A tyrosine in a long, proline-rich loop is the landmark of this site on a cyclin-like protein from Cantharellus anzutake. Around it lie acidic side chains and a helix bearing more aromatics. The binder is a 125-residue nanobody. All the structures and outcomes here come from computation, and none from experiment.

Target: MPANYPVRNLPSSLMPQDCHNIRLLRLVSLPVTYEMISYIAWISESIVCDGDYSLPTPEPPGSPEIPDLEDFITHVCTRSNVYTATLLCVVIYLNRLRARMPTLASAAPGTPHRLFIASLIVAAKYLNDCAPKNIHWMFCANNLFDLREINLMEKQMLFLLDFKLSFTEREALMDWAPLL

Starting nanobody: QVQLVESGGGVVQPGRSLRLSCAASGSISHIRYSGWYRQAPGKQRELVASIDFPGINKNYADSVKGRFTISRDNSKNTMYLQMNSLKPEDTAVYYCYAVKARLTYYNTRIVTNYWGQGTQVTVSS

Here is the predicted structure of the unmutated complex.
């Protein structure tokens, strides 16, 4: 059965102007799914740590102060009522980073969460004239990052993307392929 | 936490085909990697095929390349191994496995492995 993620109707106008592929239009029209969230988590983790899964690693003691990444993504999507097209745009931005930065071996704690929220803010503001302000995103992220941090993360993400926020149908077909 | 149940094993003649299934249930979030191992009598368990979560990267043992195909249906939480052109040396108990992985606060990986109970495949002339 599909996961119980929040459902948002998406205007078809959020697809790239040149998109004629029916599979992409159908994907953008779906509600946010667990598969989308899990794929974004996988990409975000791959930027930070791209290692061999074949060896067991002991579970660390105690609970860390940072939430599980899939739970964090789910929570932010729920609170922000994000459009599926906006979330799928995050896939494209994070894959661009993954291609340029295969491993951030000394990444600060919580880097996958930072990459997600920063790319989501950038995507939302690019795709929506009425995107929420950064204090709203701080609330959606359950105050894991303060406003100063969120403002900085947005600026850093824009820099990392070379301020190139548009994408082609070919890019979407490639990057969204696991979801099609 | 995760239960893996194999099916599809049996006795077949050389050259025939079998399809193994591995259904996952329980707490299946964070499964990032899965696959099949096999163990023939008197031999060590060996990797047969593996697939990552997105289904993009697939790996096969040299002895099965071109004959076996791994695939996954995430809607059913089920992984498959299509075994074509079976040979007597393919006779073994086939185990499915799955790996849960998540990152710690310090960006180190927590990995937990899960194993099925195995299904017998016998290829005899």

Numbering runs sequentially along each chain, without an antibody scheme. Each candidate mutates the working design, meaning the best nanobody so far.

Predicted binding by the H30N, Y105R, N107G candidate falls far below that of the starting design. Originally, His30 in CDR1 hydrogen-bonds to the target's Asp68 and touches Glu70. In CDR3, Tyr105 lies against target Pro64, Ile66 and Pro109, while Asn107 touches Val48 and hydrogen-bonds to the backbone of Ala107 and Ala108. The candidate has no reliable placement. Arginine probably suits that nonpolar patch poorly, and glycine has no side chain for hydrogen bonding, but their effects can't be separated.

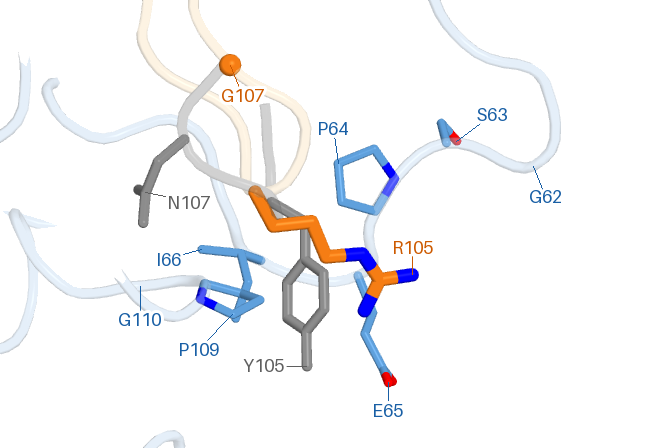
Y105R and N107G near target Pro64, Ile66 and Pro109, with old side chains gray, new ones orange and target residues blue. Throughout, dashed lines are the polar contacts of just the one model drawn; a bond that most other predictions lack is treated as absent in the text.

In this binder, F53Y, L103I and Y105F together sharply reduce predicted binding. Before the change, Phe53 in CDR2 rests on target Ser38, Leu103 in CDR3 on Glu45 and Cys49, and Tyr105 on its proline patch. Adding a hydroxyl, moving a branch and removing a hydroxyl all look mild, yet the pose becomes uncertain, and the contacts don't reveal why.

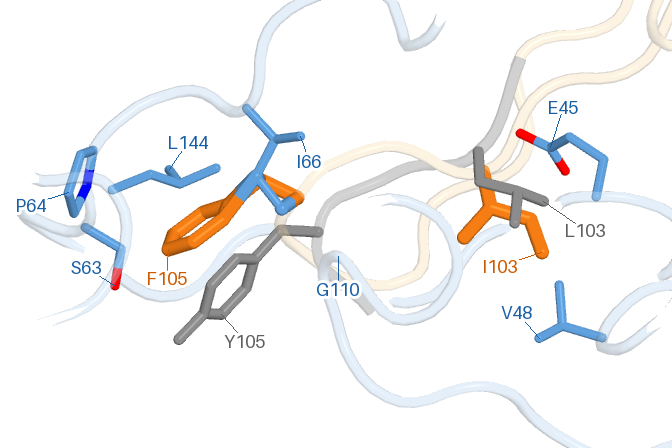
Y105F and L103I beside target Glu45, Val48, Pro64 and Ile66.

So, the P54L candidate versus the working design: the candidate is predicted to bind far more weakly. Pro54 in CDR2 nestles against the target's Tyr39, Trp42 and Pro178, and with leucine no convincing complex forms. Proline fits well against aromatic rings and restrains its own loop, so leucine plausibly costs both fit and shape.

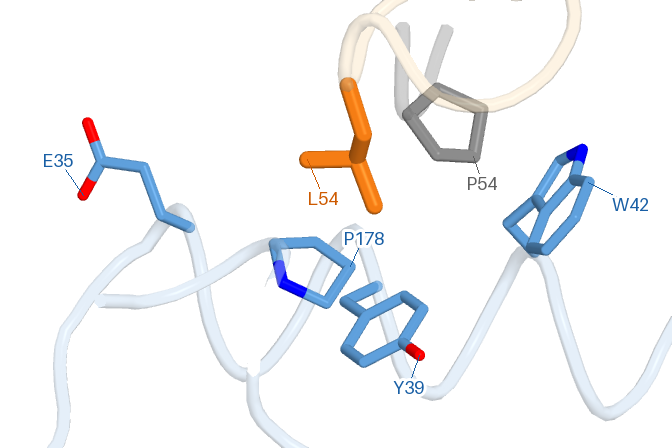
P54L with target Tyr39, Trp42 and Pro178.

When you put N113Q into the binder, predicted affinity rises greatly. Asn113 in CDR3 has no lasting contact, whereas glutamine hydrogen-bonds to the backbone of target Ser54 and packs against Pro56. The extra methylene likely brings the amide within reach. Elsewhere, binder Val111 picks up Tyr53, the target's landmark tyrosine, and His30 settles against Asp68, although Thr104 leaves Pro60 and Arg109 loses a backbone hydrogen bond to Thr57. This becomes the working design.

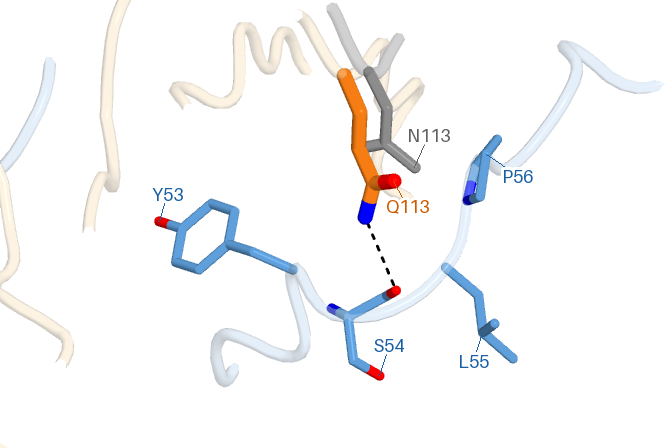
N113Q alongside target Tyr53, Ser54, Leu55 and Pro56.

Computed binding by the A101M, V111L, Q113Y candidate trails that of the working design. Among these CDR3 residues, Met101 keeps alanine's contact with target Tyr53 and adds Glu45. Leu111 retains Tyr53 and Pro56 but loses valine's contact with Leu55 and its backbone pairing with Thr57. Tyr113 hydrogen-bonds to the backbone of Tyr53 and Ser54 but lets go of Pro56. Binder Arg32 and Val99 also come off Tyr53, suggesting that the combined bulk disturbs the fit along this loop.

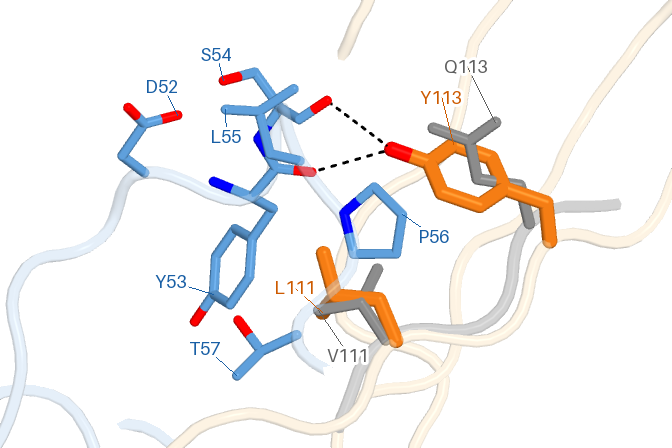
V111L and Q113Y along the target loop from Asp52 to Thr57.

In this binder, R102Y with R109H is predicted to weaken binding severely. In the working CDR3, Arg102 forms a salt bridge with target Glu59, while Arg109 packs against Cys49, Gly51 and Tyr53 and hydrogen-bonds to Tyr53 and the Cys49 backbone. The candidate has no trustworthy pose. Tyrosine can't supply the charge, and histidine probably lacks the reach.

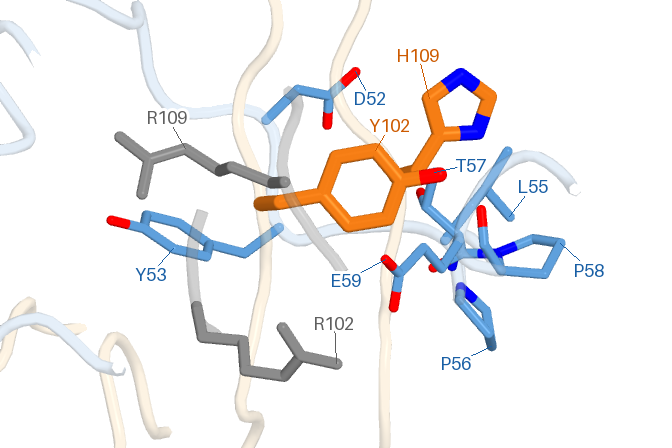
R109H and R102Y, overlaid on the earlier pose, near target Tyr53, Thr57 and Glu59.

Set the R32I, Y105E, V111F candidate against the working design, and its expected binding is much weaker. Arg32 in CDR1 normally forms salt bridges with target Glu45 and Glu70, hydrogen-bonds to Ser38 and touches Tyr53. Isoleucine offers none of that polar chemistry. Meanwhile, Glu105 brings charge to the proline patch, and Phe111 adds bulk where valine fits the target loop. Any of these could explain why the pose is left unresolved.

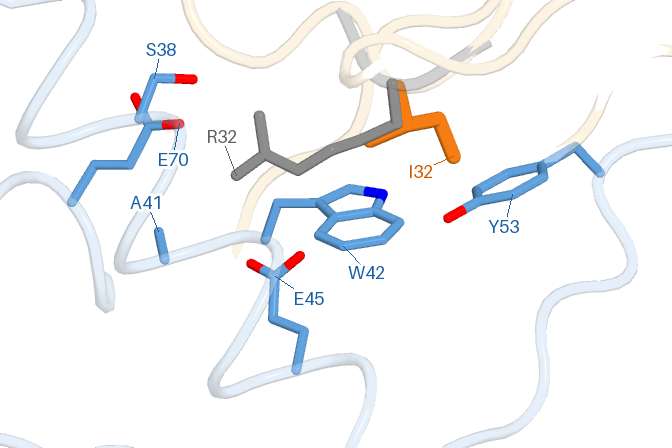
R32I, superposed on the earlier pose, among target Ser38, Glu45, Tyr53 and Glu70.

When you put Y33G and L103Y into the binder, modelled affinity falls steeply. Tyr33 in CDR1 packs against target Tyr53, which glycine only grazes. Tyr103 keeps leucine's partners, Glu45 and Cys49. Binder Tyr105 gains a backbone hydrogen bond to target Gly110, but Val111 slips off Tyr53 and Leu55. Lost packing around the target's Tyr53 seems the likeliest cause, though neither mutation is tested alone.

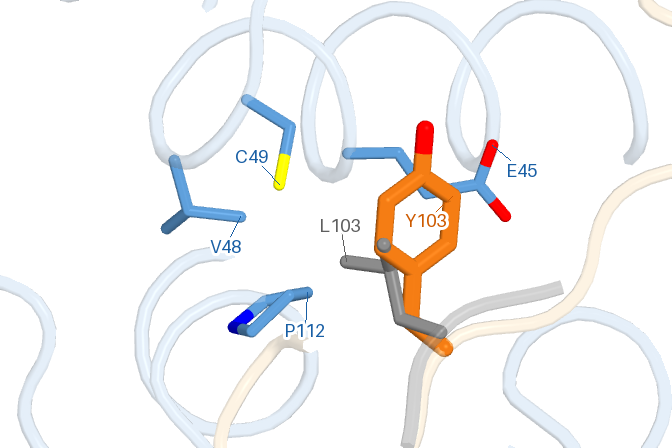
L103Y near target Glu45, Val48, Cys49 and Pro112.

Predicted binding by the H30N, Y105R, N107G combination, now on the Gln113 background, lags far behind that of the working design. Here His30 also makes a backbone hydrogen bond to target Tyr34 beforehand, while Tyr105 and Asn107 have their original partners. Again no dependable pose emerges, so Gln113 apparently can't compensate for these changes.

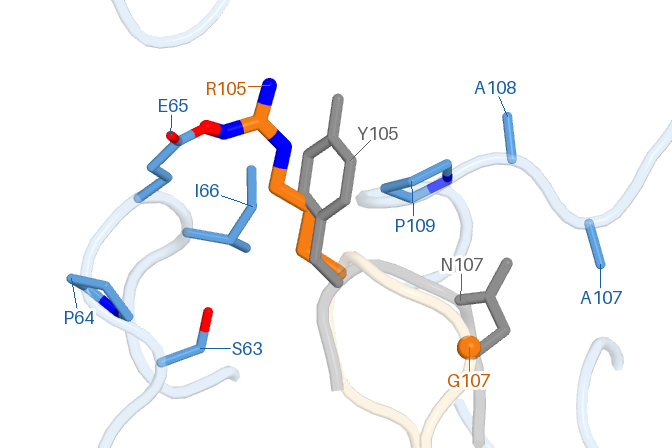
Y105R and N107G by target Pro64, Ile66, Ala107, Ala108 and Pro109.

In this binder, R109F alone greatly reduces computed binding. Arg109 both packs and hydrogen-bonds along the target's Cys49 to Tyr53 stretch, and with phenylalanine the placement becomes doubtful. A ring can pack, but this position seems to want a long, flexible side chain with a polar tip.

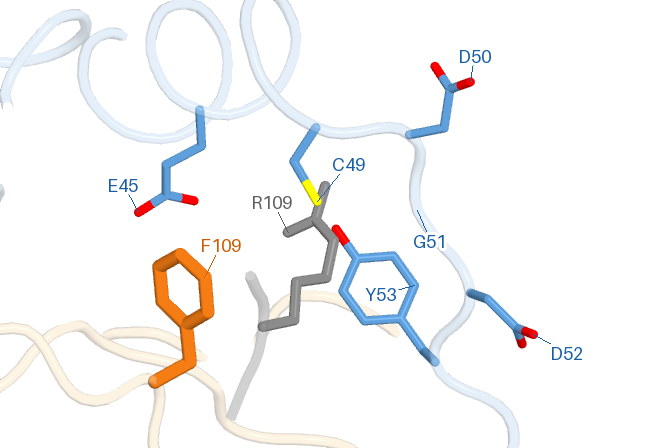
R109F, laid over the earlier pose, next to target Cys49, Asp50, Gly51 and Tyr53.

Comparing the Y106M, R109K, Q113T candidate with the working design, the candidate is predicted to bind far less tightly, with no settled pose. Methionine replaces the CDR3 ring lying on target Ser63 and Pro64. Lysine keeps Arg109's charge without its broad hydrogen-bonding group, and threonine may be too short to reach target Ser54 as Gln113 does. The loss can't be assigned to any one of them.

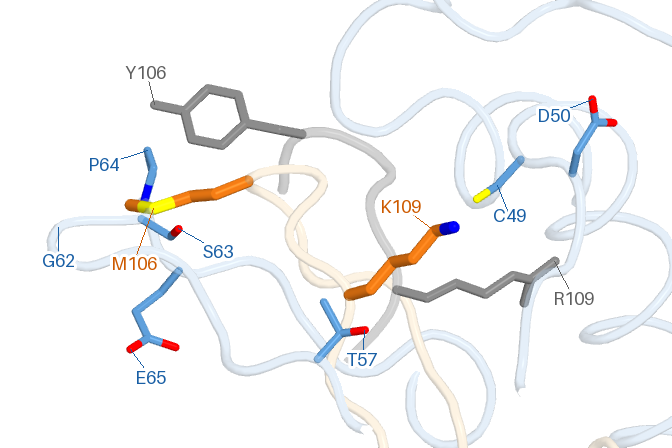
R109K and Y106M, mapped onto the earlier pose, near target Cys49, Asp50, Ser63 and Pro64.

When you put S29R and A101L into the binder, predicted affinity rises. Ser29 in CDR1 only brushes target Tyr34 and Glu70, while arginine forms salt bridges with Asp68, Glu70 and Asp71. Leu101 keeps alanine's contact with Tyr53 and adds Cys49. Elsewhere, binder Arg32 trades Tyr53 for Trp42, Thr104 regains Pro60 and Tyr105 pairs with the Gly110 backbone, while His30 packs less against Asp68 and Val111 leaves Leu55. Better charge matching and fuller packing may both contribute. Both mutations join the working design.

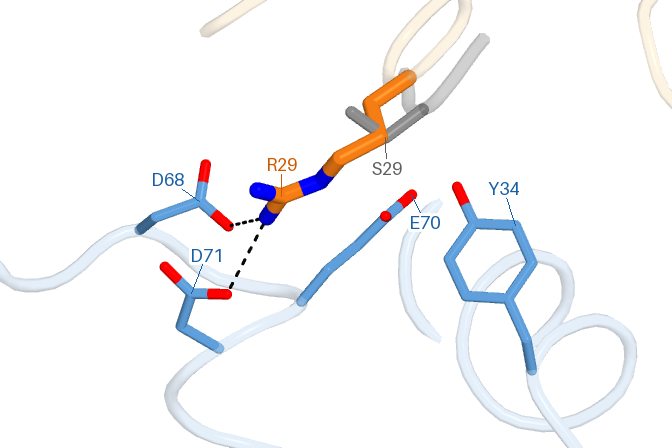
S29R with target Tyr34, Asp68, Glu70 and Asp71.

Modelled binding by the R32Q, Y106I candidate falls well short of the working design's, a large loss. Neutral glutamine can't reproduce Arg32's salt bridges to target Glu45 and Glu70, and isoleucine lacks the flat face that Tyr106 lays on Pro64 and Pro109. The candidate can't be placed with confidence, and either change may be responsible.

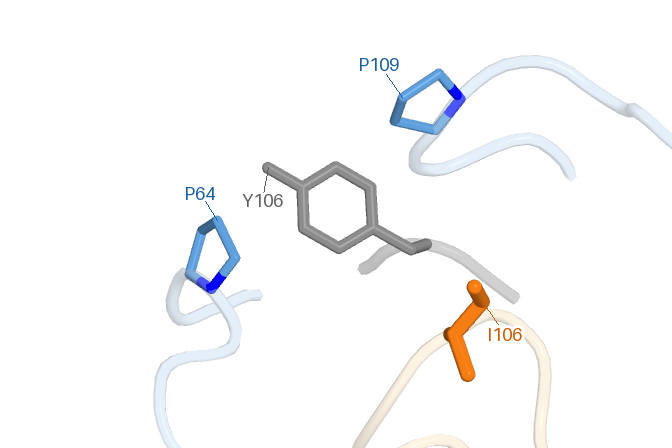
Y106I, overlaid on the earlier pose, beside target Pro64 and Pro109.

In this binder, R29N, L101Y and Y105F together cut predicted binding drastically, leaving the pose uncertain. Asn29 gives up the charge facing the target's acidic cluster, and Tyr101 may crowd the spot where leucine meets Cys49 and Tyr53. Phe105 keeps a ring for the proline patch, and the contacts don't show whether its missing hydroxyl matters.

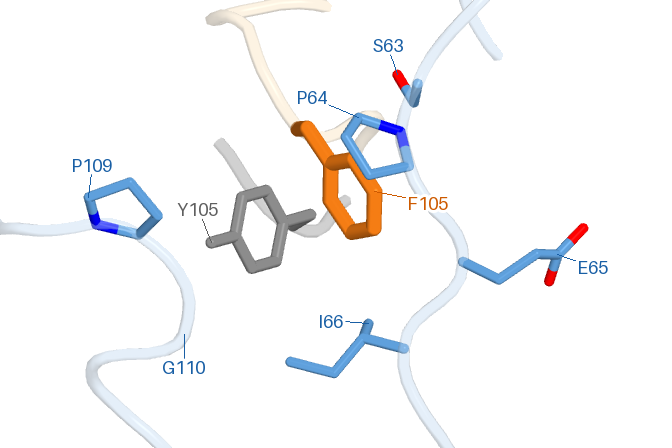
Y105F near target Pro64, Ile66, Pro109 and Gly110.

So, the H30G, F53S, I110V candidate versus the working design: the candidate is predicted to bind tighter. Gly30 exchanges histidine's hydrogen bond to target Asp68 for a backbone one to Tyr34. Binder Ser53 only skims Trp42, where phenylalanine packed against both it and Ser38. Val110 in CDR3 keeps isoleucine's contact with Glu59. Binder Arg29 gains packing on Tyr34 but loses its Glu70 salt bridge, and Arg102 regains its bridge to Glu59. Smaller side chains may let the loops seat better, though the contacts don't clearly explain the gain. These mutations are kept.

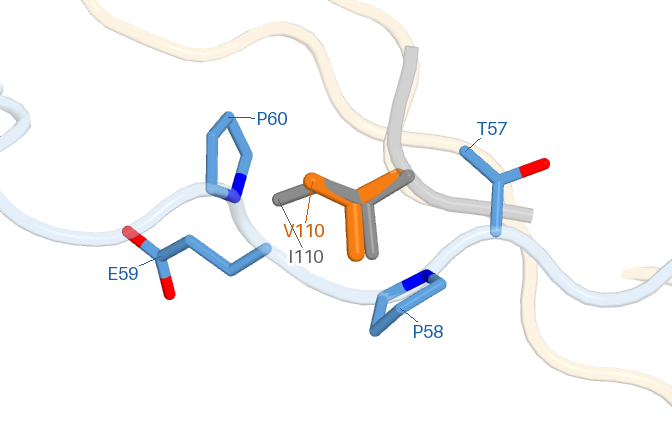
I110V beside target Thr57, Pro58, Glu59 and Pro60.

That makes the overall best the design carrying S29R, H30G, F53S, A101L, I110V and N113Q. It has a confidently modelled interface and is predicted to bind far better than the start.

Final nanobody: QVQLVESGGGVVQPGRSLRLSCAASGSIRGIRYSGWYRQAPGKQRELVASIDSPGINKNYADSVKGRFTISRDNSKNTMYLQMNSLKPEDTAVYYCYAVKLRLTYYNTRVVTQYWGQGTQVTVSS

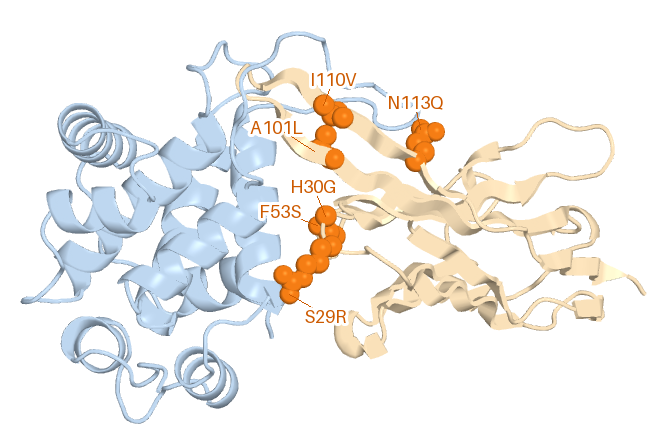
The final complex, with the target pale blue, the binder pale orange and side chains that differ from the start as orange spheres.

For this target, the predictions favor surrounding its Tyr53 with the binder's Tyr33, Val99, Leu101 and Val111. The clearest preferences, from single mutations, are glutamine at 113 to reach the target loop's backbone, proline at 54 against Tyr39 and Trp42, and arginine at 109 beside Cys49.

With less direct evidence, they favor binder arginines at 32 and 102 for the target's glutamates, and at 29 near Tyr34 and the acidic cluster. They also favor tyrosines at 105 and 106 on the target's prolines, leucine at 103 against its helix, and asparagine at 107 for backbone hydrogen bonds. Binder positions 30, 53 and 110 can be small. The changes to avoid are removing those arginines, putting charge on the proline patch, stripping the ring from position 33 and enlarging Val111.